A binder for this site on a bacterial SnoaL-like domain-containing protein had to satisfy mixed chemistry: exposed hydrophobic side chains, acidic and basic groups, and loop backbone able to form hydrogen bonds. Covering such a surface costs its polar groups their water, so burial must be balanced against finding them new partners. All structures and statements about binding here came from computation, and none from experiment.

Target sequence: MTDMSDIERLIAIEDIRVLKSRRDRACDTKDWDLYRALHADDHVSHNQGFERWDSADIMIENVKALLGKGRTTVHHSHTPDITFESATKAKGIWGMEDLIFDSETEELLIHGFGFYHETYEKRDGKWLFTSRQLKRTLVRTSPETKKA

Starting binder, a 94-residue minibinder: KKYTKKELKRARRARRLAKANKSTFKNIAEQLGIDDDDLFDFDDDDDDDDELDEKVYELFLKLTEKLKKKFKDDDDDNYQNFMPYLYLDGILKN

Backbone model:
Amino acid sequence: MTDMSDIERLIAIEDIRVLKSRRDRACDTKDWDLYRALHADDHVSHNQGFERWDSADIMIENVKALLGKGRTTVHHSHTPDITFESATKAKGIWGMEDLIFDSETEELLIHGFGFYHETYEKRDGKWLFTSRQLKRTLVRTSPETKKA
Amino acid sequence: KKYTKKELKRARRARRLAKANKSTFKNIAEQLGIDDDDLFDFDDDDDDDDELDEKVYELFLKLTEKLKKKFKDDDDDNYQNFMPYLYLDGILKN
Repeated sequence: MTDMSDIERLIAIEDIRVLKSRRDRACDTKDWDLYRALHADDHVSHNQGFERWDSADIMIENVKALLGKGRTTVHHSHTPDITFESATKAKGIWGMEDLIFDSETEELLIHGFGFYHETYEKRDGKWLFTSRQLKRTLVRTSPETKKA
Repeated sequence: KKYTKKELKRARRARRLAKANKSTFKNIAEQLGIDDDDLFDFDDDDDDDDELDEKVYELFLKLTEKLKKKFKDDDDDNYQNFMPYLYLDGILKN
């Protein structure tokens, strides 16, 4: 049981909702300075299909390679289940849907569904992402070659 | 003459990123029957070696095309092959 008042907990939940909203928007608008700034330096990415990335610097280089120039992305995250380990440490489970398009052809390459399992920590008065793991429940790939 | 300086810079970055995902790319290379020595047998201070960068760029082109073909030819969607293909394709375009 955390030592947080109801008001402190509600404020923290809203701050974490804004943090998540900013990351989705930063990715989809390719604001990589904002995207990086939302993550703790020691952020850990637990990846399906790739190695675990043990820093935000490694993470941002890989994210830019996957989702940067030439990709149009849509990330929507929904109805989080946010719990607190302490006044400065929290966990979140978010339903999510993502779409990745080829920017030139507008072909839908990925339409995916799943749940982000994330952790957050309040450092120097600001909530930051400290880890993430996307657990996919359904991924539809639609490369032109599979549907032709 | 084979490749532009921009393409070689992409290859250099790709080598660094492949090191960060070493077991993934070793498994891909083994799966596709490709020698991966050029991806991982380098020092980080080799960044100005254009001949090595040309070899790496060619290897990345081969990996990308083989992964695309393998994904196209499989009956079942192999998400494990598709994500690396997207990754490589993105590197080669950035």

In the starting model, the binder's first helix lay against target Glu61 and Asn62, the beginning of its second helix met the target loop around Glu51, and its fourth helix ran past target Phe50, Ala65, Arg71 and Ile110. A script chose the replacements, which were always in the binder. Each design was built on, and compared with, the best one so far, called the parent.

## Design 1: position 90

Replacing glycine 90 with asparagine was predicted to boost binding greatly. Gly90, in the fourth helix, had only grazed target Ala65 and Arg71. Asn90 hydrogen-bonded to the backbone of target Ala65 and Lys69 and rested against Arg71. A short amide side chain can donate hydrogen bonds to exposed carbonyls, which probably explained the gain, although binder Asn94 gave up its own bond to the Lys69 backbone. This design became the parent.

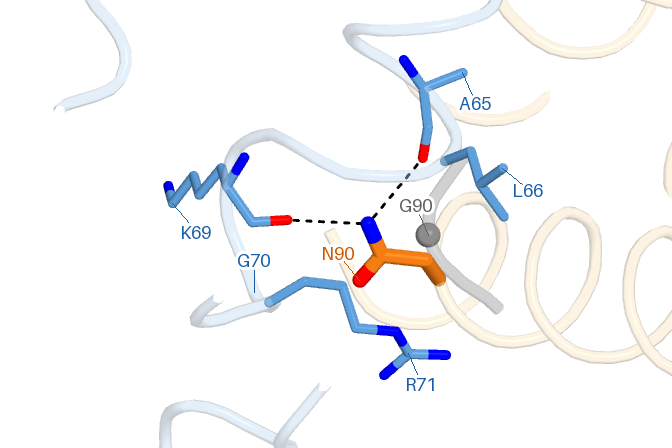
Glycine 90 to asparagine near target Ala65, Lys69 and Arg71, with the old residue in gray, the new one in orange and the target's residues in blue. Only one of the repeated predictions is pictured each time, with dashes for its possible hydrogen bonds; some don't hold up in repeat predictions, and the text doesn't count them.

## Design 2: position 24

With threonine 24 changed to valine, predicted affinity fell. Thr24, in the second helix, had hydrogen-bonded to both the side chain and the backbone of target Glu51. Valine has nearly the same shape but no hydroxyl, and it only packed against target Gly49, Phe50 and Glu51. Binder Lys22 also lost its backbone bond to Glu51. Nonpolar contact apparently could not substitute for this polar network, and the parent was kept.

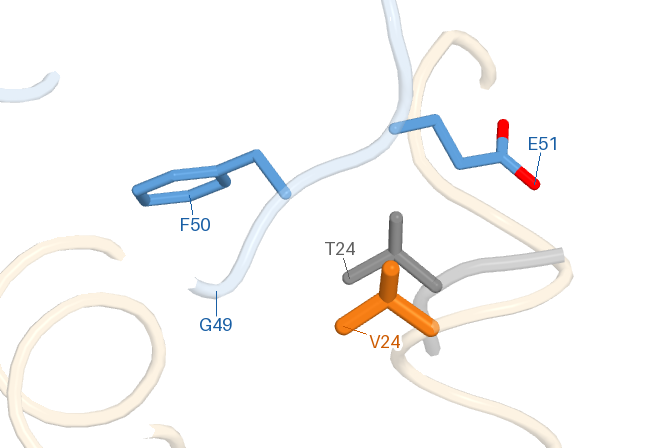
Threonine 24 to valine beside target Gly49, Phe50 and Glu51.

## Design 3: positions 85, 86 and 90

Tyrosine 85 to serine, leucine 86 to isoleucine and asparagine 90 to tyrosine together scored far below the parent. No reliable binding arrangement emerged, so the new contacts were unknown. In the parent, Tyr85 had been peripheral, whereas Leu86 lay on target Leu109 and Ile110 and bonded through its backbone to Arg71. A bulky tyrosine may have been unable to reproduce the hydrogen bonds of Asn90, but its effect could not be separated from the others.

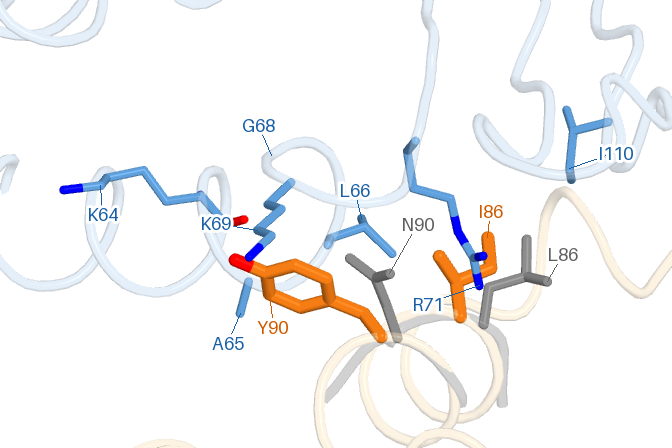
Asparagine 90 to tyrosine and leucine 86 to isoleucine, overlaid on the parent's pose near target Ala65, Lys69, Arg71 and Ile110.

## Design 4: positions 21, 90 and 94

Changing asparagine 21 to histidine, asparagine 90 to arginine and asparagine 94 to phenylalanine was predicted to be very harmful. The binder again could not be placed with confidence. Asn21 had hydrogen-bonded to target Trp53 and Asn62, and Asn94 had touched target Lys69. Larger side chains at positions 21 and 90 may have disrupted two sets of hydrogen bonds at once, and Arg90 would have brought positive charge near target Arg71.

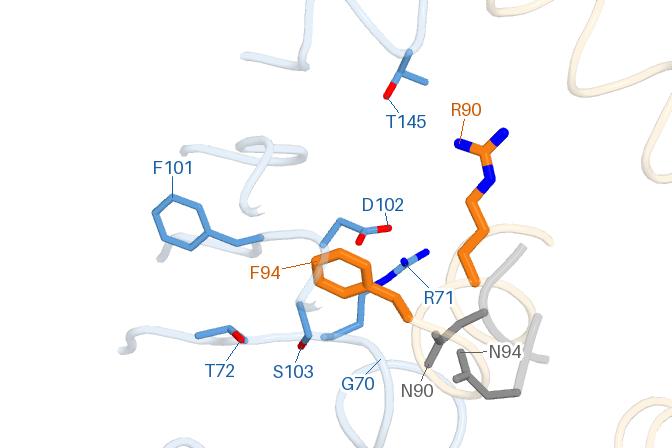
Asparagine 90 to arginine and asparagine 94 to phenylalanine, superimposed on the parent's pose with target Gly70, Arg71 and Asp102.

## Design 5: positions 16, 79 and 89

Predicted affinity fell sharply with arginine 16 to lysine, tyrosine 79 to leucine and aspartate 89 to valine. Arg16 had formed a salt bridge with target Glu61, and Asp89 another with target Arg71. Lys16 kept the charge but held no stable contact, and Val89 only brushed target Thr145 and Ala148. Leu79 still covered target Val139, as tyrosine had. The binder shifted on the target, plausibly because both salt bridges were gone.

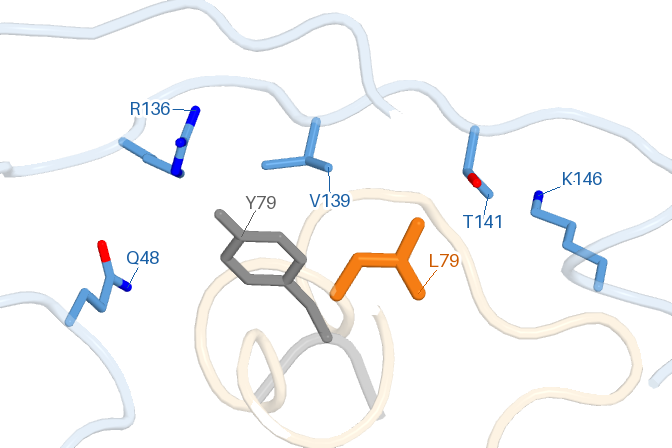
Tyrosine 79 to leucine among target Gln48, Val139 and Thr141.

## Design 6: positions 22, 71 and 85

Lysine 22 to threonine, phenylalanine 71 to glutamate and tyrosine 85 to glutamine were jointly predicted to diminish binding greatly. Thr22 lacked the backbone hydrogen bond that Lys22 had made to target Glu51. Binder positions 71 and 85 had little target contact before or after. Elsewhere, binder Asp89 lost its salt bridge to target Arg71. The lost polar links may have contributed, but the contacts only partly explained so large a fall.

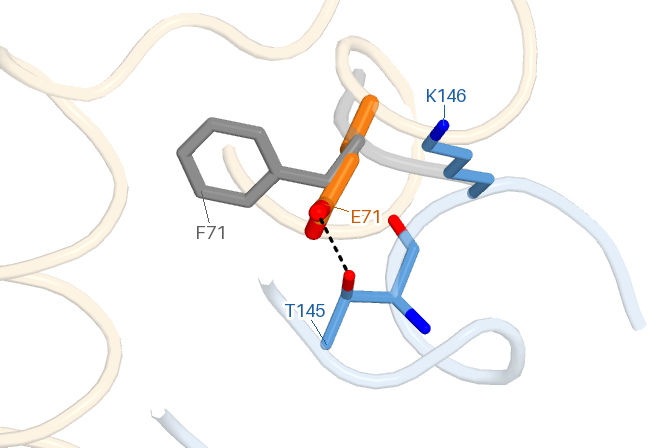
Phenylalanine 71 to glutamate near target Thr145 and Lys146.

## Design 7: positions 17, 86 and 91

A design with leucine 17 to phenylalanine, leucine 86 to aspartate and isoleucine 91 to glutamine scored far below the parent. Its position on the target was uncertain. All three original residues had provided aliphatic packing: Leu17 on target Glu61 and Ala65, Leu86 on Leu109 and Ile110, and Ile91 on Ala65. Burying a carboxylate against nonpolar side chains is costly, making Asp86 a reasonable suspect, though the larger Phe17 or polar Gln91 could also have mattered.

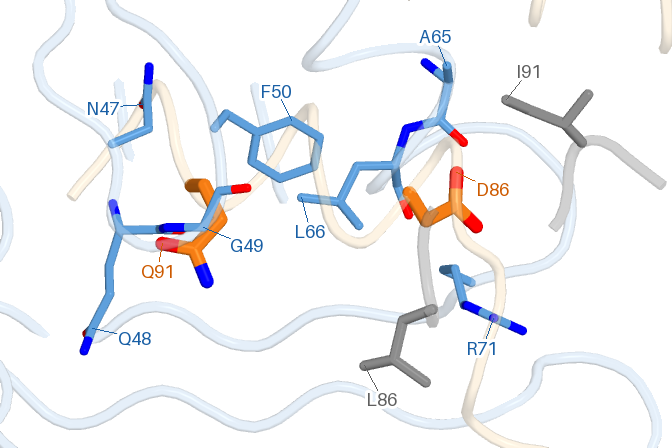
Leucine 86 to aspartate and isoleucine 91 to glutamine, placed on the parent's pose with target Phe50, Ala65, Leu66 and Arg71.

## Design 8: positions 13, 16 and 82

Arginine 13 to leucine, arginine 16 to tyrosine and phenylalanine 82 to tyrosine caused a steep fall in predicted affinity. No dependable model of the complex resulted. Arg13 had rested on target Ala65, Arg16 had paired with Glu61, and Phe82 had covered Ile110, Thr141 and Thr145. Tyrosine could not form the salt bridge at position 16, and at position 82 it may have buried an unpartnered hydroxyl. Neither explanation was tested alone.

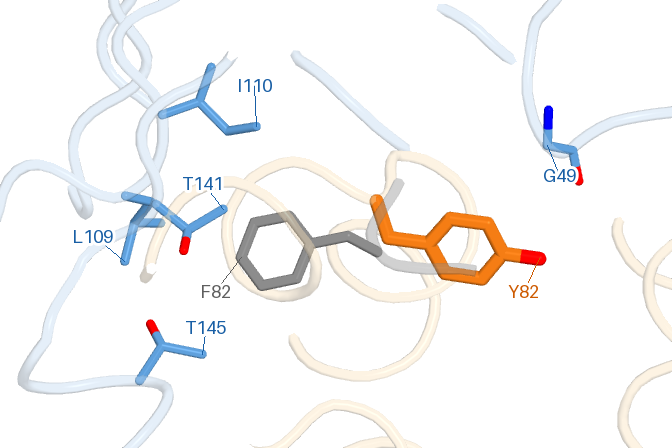
Phenylalanine 82 to tyrosine, laid onto the parent's pose near target Ile110, Thr141 and Thr145.

## Design 9: positions 20, 79 and 87

Alanine 20 to histidine, tyrosine 79 to phenylalanine and tyrosine 87 to methionine together scored above the parent. Ala20, in the first helix, had scarcely reached the target, whereas His20 packed against target Ile58 and hydrogen-bonded to Glu61. Phe79 kept the contact with target Val139 and added Gln48 and Thr141. Met87 lost tyrosine's hydrogen bond to target Asn62 but still lay against Phe50, Asn62, Ala65 and Leu66, a largely nonpolar patch suited to a flexible hydrophobic chain.

The broader contact probably outweighed the lost bond, although no single replacement could be credited. All three were carried forward in the new parent.

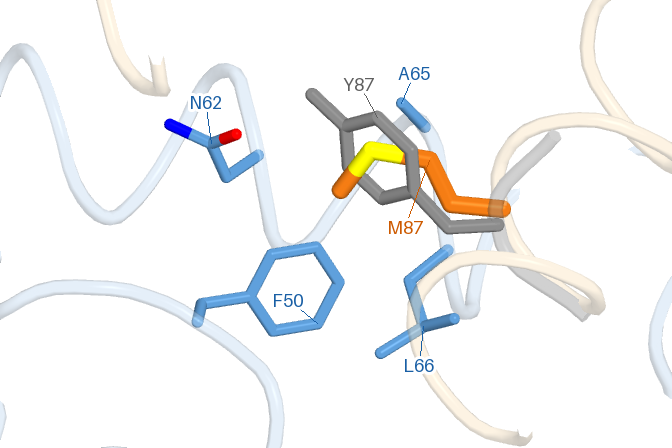
Tyrosine 87 to methionine among target Phe50, Asn62, Ala65 and Leu66.

## Design 10: positions 13, 39 and 76

Arginine 13 to isoleucine, leucine 39 to valine and aspartate 76 to glutamate were predicted to be harmless, scoring about level with the parent. Ile13 gave up arginine's contact with target Ala65, which therefore seemed dispensable. Loop positions 39 and 76 had no lasting contact with the target in either form. With no gain, the parent was retained.

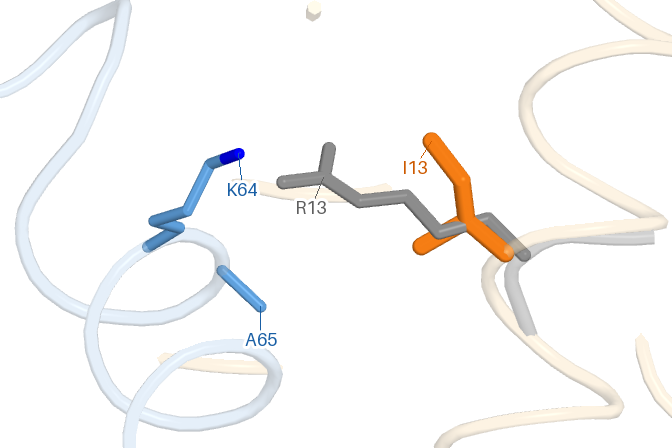
Arginine 13 to isoleucine near target Lys64 and Ala65.

## Design 11: positions 17, 23 and 72

Predicted affinity held roughly steady with leucine 17 to isoleucine, serine 23 to lysine and lysine 72 to arginine. Ile17 packed on target Glu61, Asn62 and Ala65 just as leucine had. Lys23 lost serine's side-chain hydrogen bond to target Glu51 but preserved the backbone bond, suggesting that the hydroxyl was not essential here. Position 72 remained at the margin of the interface. None of these replacements was kept.

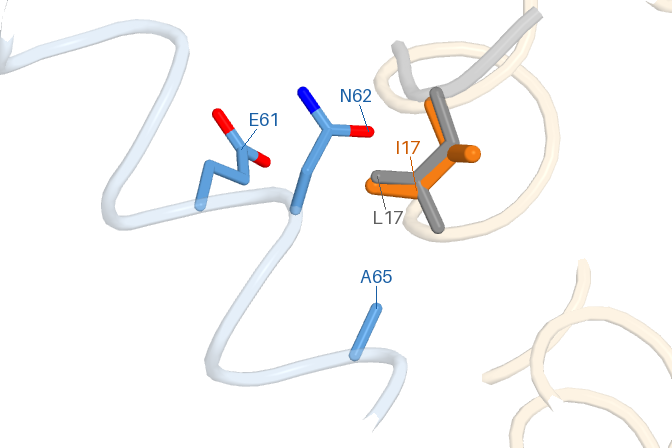
Leucine 17 to isoleucine beside target Glu61, Asn62 and Ala65.

## Design 12: position 72

On its own, lysine 72 to arginine scored about the same as the parent. Lys72, in the third helix, had grazed target Lys146, while Arg72 settled against Thr145. Exchanging one basic side chain for another at this edge apparently mattered little, and the parent stood.

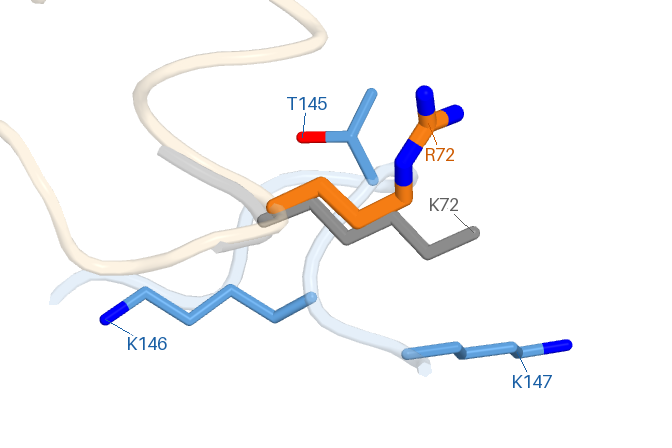
Lysine 72 to arginine near target Thr145, Lys146 and Lys147.

## Design 13: positions 23, 82 and 84

The combination of serine 23 to tyrosine, phenylalanine 82 to serine and proline 84 to aspartate was predicted to diminish binding severely. Tyr23 kept the backbone bond to target Glu51, with packing in place of the side-chain bond. Phe82 had covered target Ile110, Thr141 and Pro143, but Ser82 hardly reached Thr141. Pro84 had lain on target Gly49 and Phe50, whereas Asp84 only skimmed Phe50. Replacing two nonpolar side chains with small polar ones was the likeliest cause.

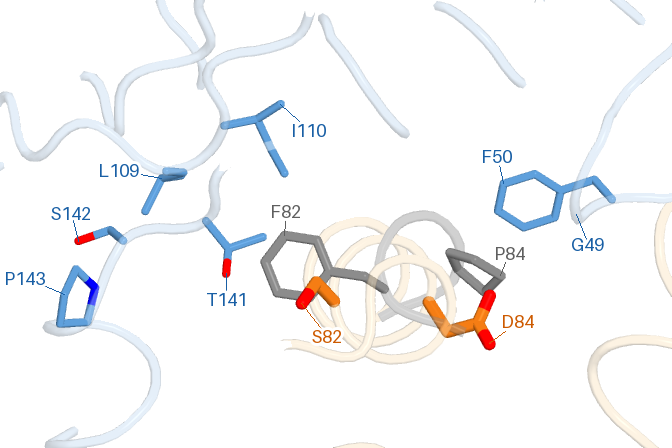
Phenylalanine 82 to serine and proline 84 to aspartate, with target Gly49, Phe50, Ile110, Thr141 and Pro143.

## Design 14: position 84

Proline 84 to glycine was predicted to be harmful. Without the proline ring, packing on target Gly49 disappeared and contact with Phe50 became faint. This single replacement suggested that position 84 needed nonpolar bulk against the target's aromatic ring, although glycine's flexibility may also have loosened the fourth helix.

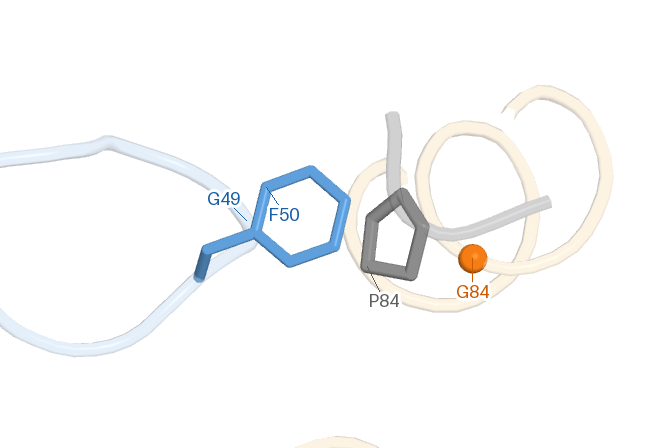
Proline 84 to glycine beside target Gly49 and Phe50.

## Design 15: positions 71, 75 and 84

Phenylalanine 71 to leucine, aspartate 75 to glutamate and proline 84 to valine left predicted affinity essentially unchanged. Binder position 71 stayed marginal, and position 75 had no persistent target contact. Val84 lost proline's contact with target Gly49 but, unlike glycine or aspartate, still packed on Phe50. A small hydrophobic side chain thus appeared sufficient. The parent was not displaced.

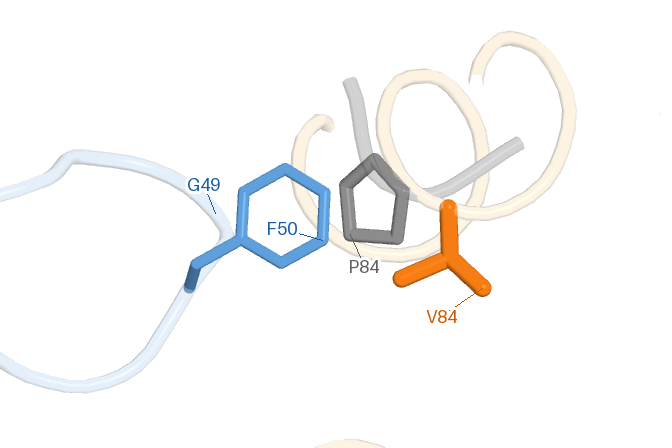
Proline 84 to valine next to target Gly49 and Phe50.

## Design 16: positions 13, 24 and 71

Combining arginine 13 to isoleucine, threonine 24 to valine and phenylalanine 71 to leucine gave a design that scored far below the parent. Neither Ile13 nor Leu71 held a contact with the target, but each had appeared in a neutral design. Val24 still touched target Phe50 and again lost all of threonine's hydrogen bonds to Glu51. It was the probable main cause, though the fall was larger than in design 2. Binder Met83 also lost contact with target Ile110.

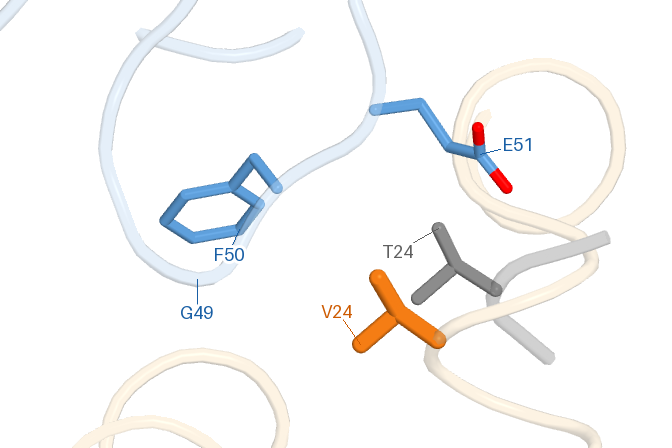
Threonine 24 to valine at target Gly49, Phe50 and Glu51.

## Design 17: position 93

Lysine 93 to arginine was predicted to be neutral for binding. Lys93, in the fourth helix, had made only slight contact with target Asp102. Arg93 formed a salt bridge with it but also approached the like charge of target Arg71. Attraction and repulsion may have cancelled, and the replacement was not adopted.

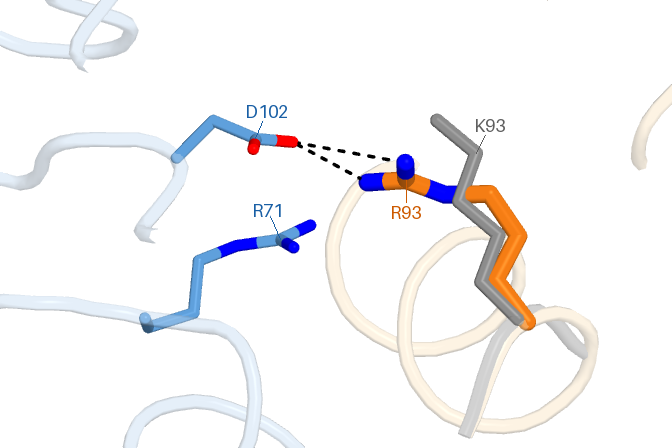
Lysine 93 to arginine near target Arg71 and Asp102.

## Design 18: position 21

Predicted affinity fell when asparagine 21 was changed to serine. Ser21, in the loop after the first helix, hydrogen-bonded to target Trp53 and Asn62 just as asparagine had. Binder Ser23 lost its side-chain bond to target Glu51, but that loss had been tolerated in design 11. The contacts therefore did not clearly explain the result, and Asn21 was retained.

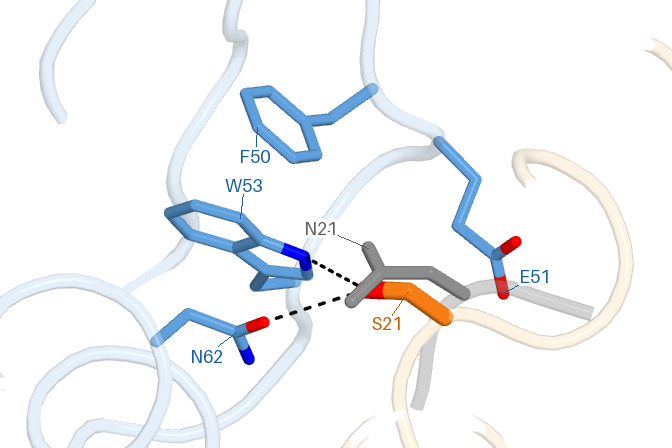
Asparagine 21 to serine among target Phe50, Glu51, Trp53 and Asn62.

## The resulting binder and its interface

Design 9 was the best overall and scored far above the starting binder, with a confidently predicted interface. It carried glycine 90 to asparagine, alanine 20 to histidine, tyrosine 79 to phenylalanine and tyrosine 87 to methionine.

Final sequence: KKYTKKELKRARRARRLAKHNKSTFKNIAEQLGIDDDDLFDFDDDDDDDDELDEKVYELFLKLTEKLKKKFKDDDDDNFQNFMPYLMLDNILKN

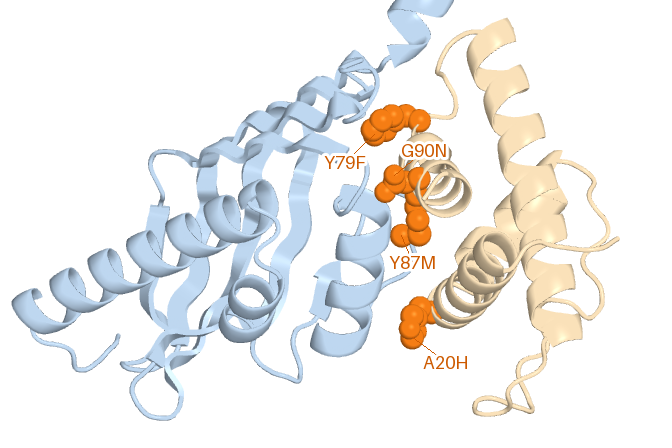
The final complex, with the target in pale blue, the binder in pale orange and the side chains that differ from the start as orange spheres.

The predictions favored a hydrophobic fourth helix flanked by well-placed polar groups. Single replacements gave the clearest evidence: asparagine at binder position 90 for the backbone of target Ala65 and Lys69, threonine at 24 for Glu51, and asparagine at 21 for Trp53 and Asn62. Position 84 called for a compact nonpolar residue, proline or valine, against target Phe50.

Evidence from combined replacements was less direct. It favored binder Phe82 and Leu86 over target Ile110, Phe79 on Val139, Met87 between Phe50 and Leu66, and aliphatic residues at 17 and 91 against Ala65. It also supported binder Arg16 and His20 as partners for target Glu61, and Asp89 for Arg71.

The predictions argued against removing the hydroxyl at binder position 24, shrinking the side chain at 21, or placing glycine at 84. More tentatively, they disfavored large side chains at 90, polar or charged groups on the hydrophobic face, and loss of the salt bridges at 16 and 89. Conservative replacements at peripheral positions such as 72 and 93 offered no predicted gain.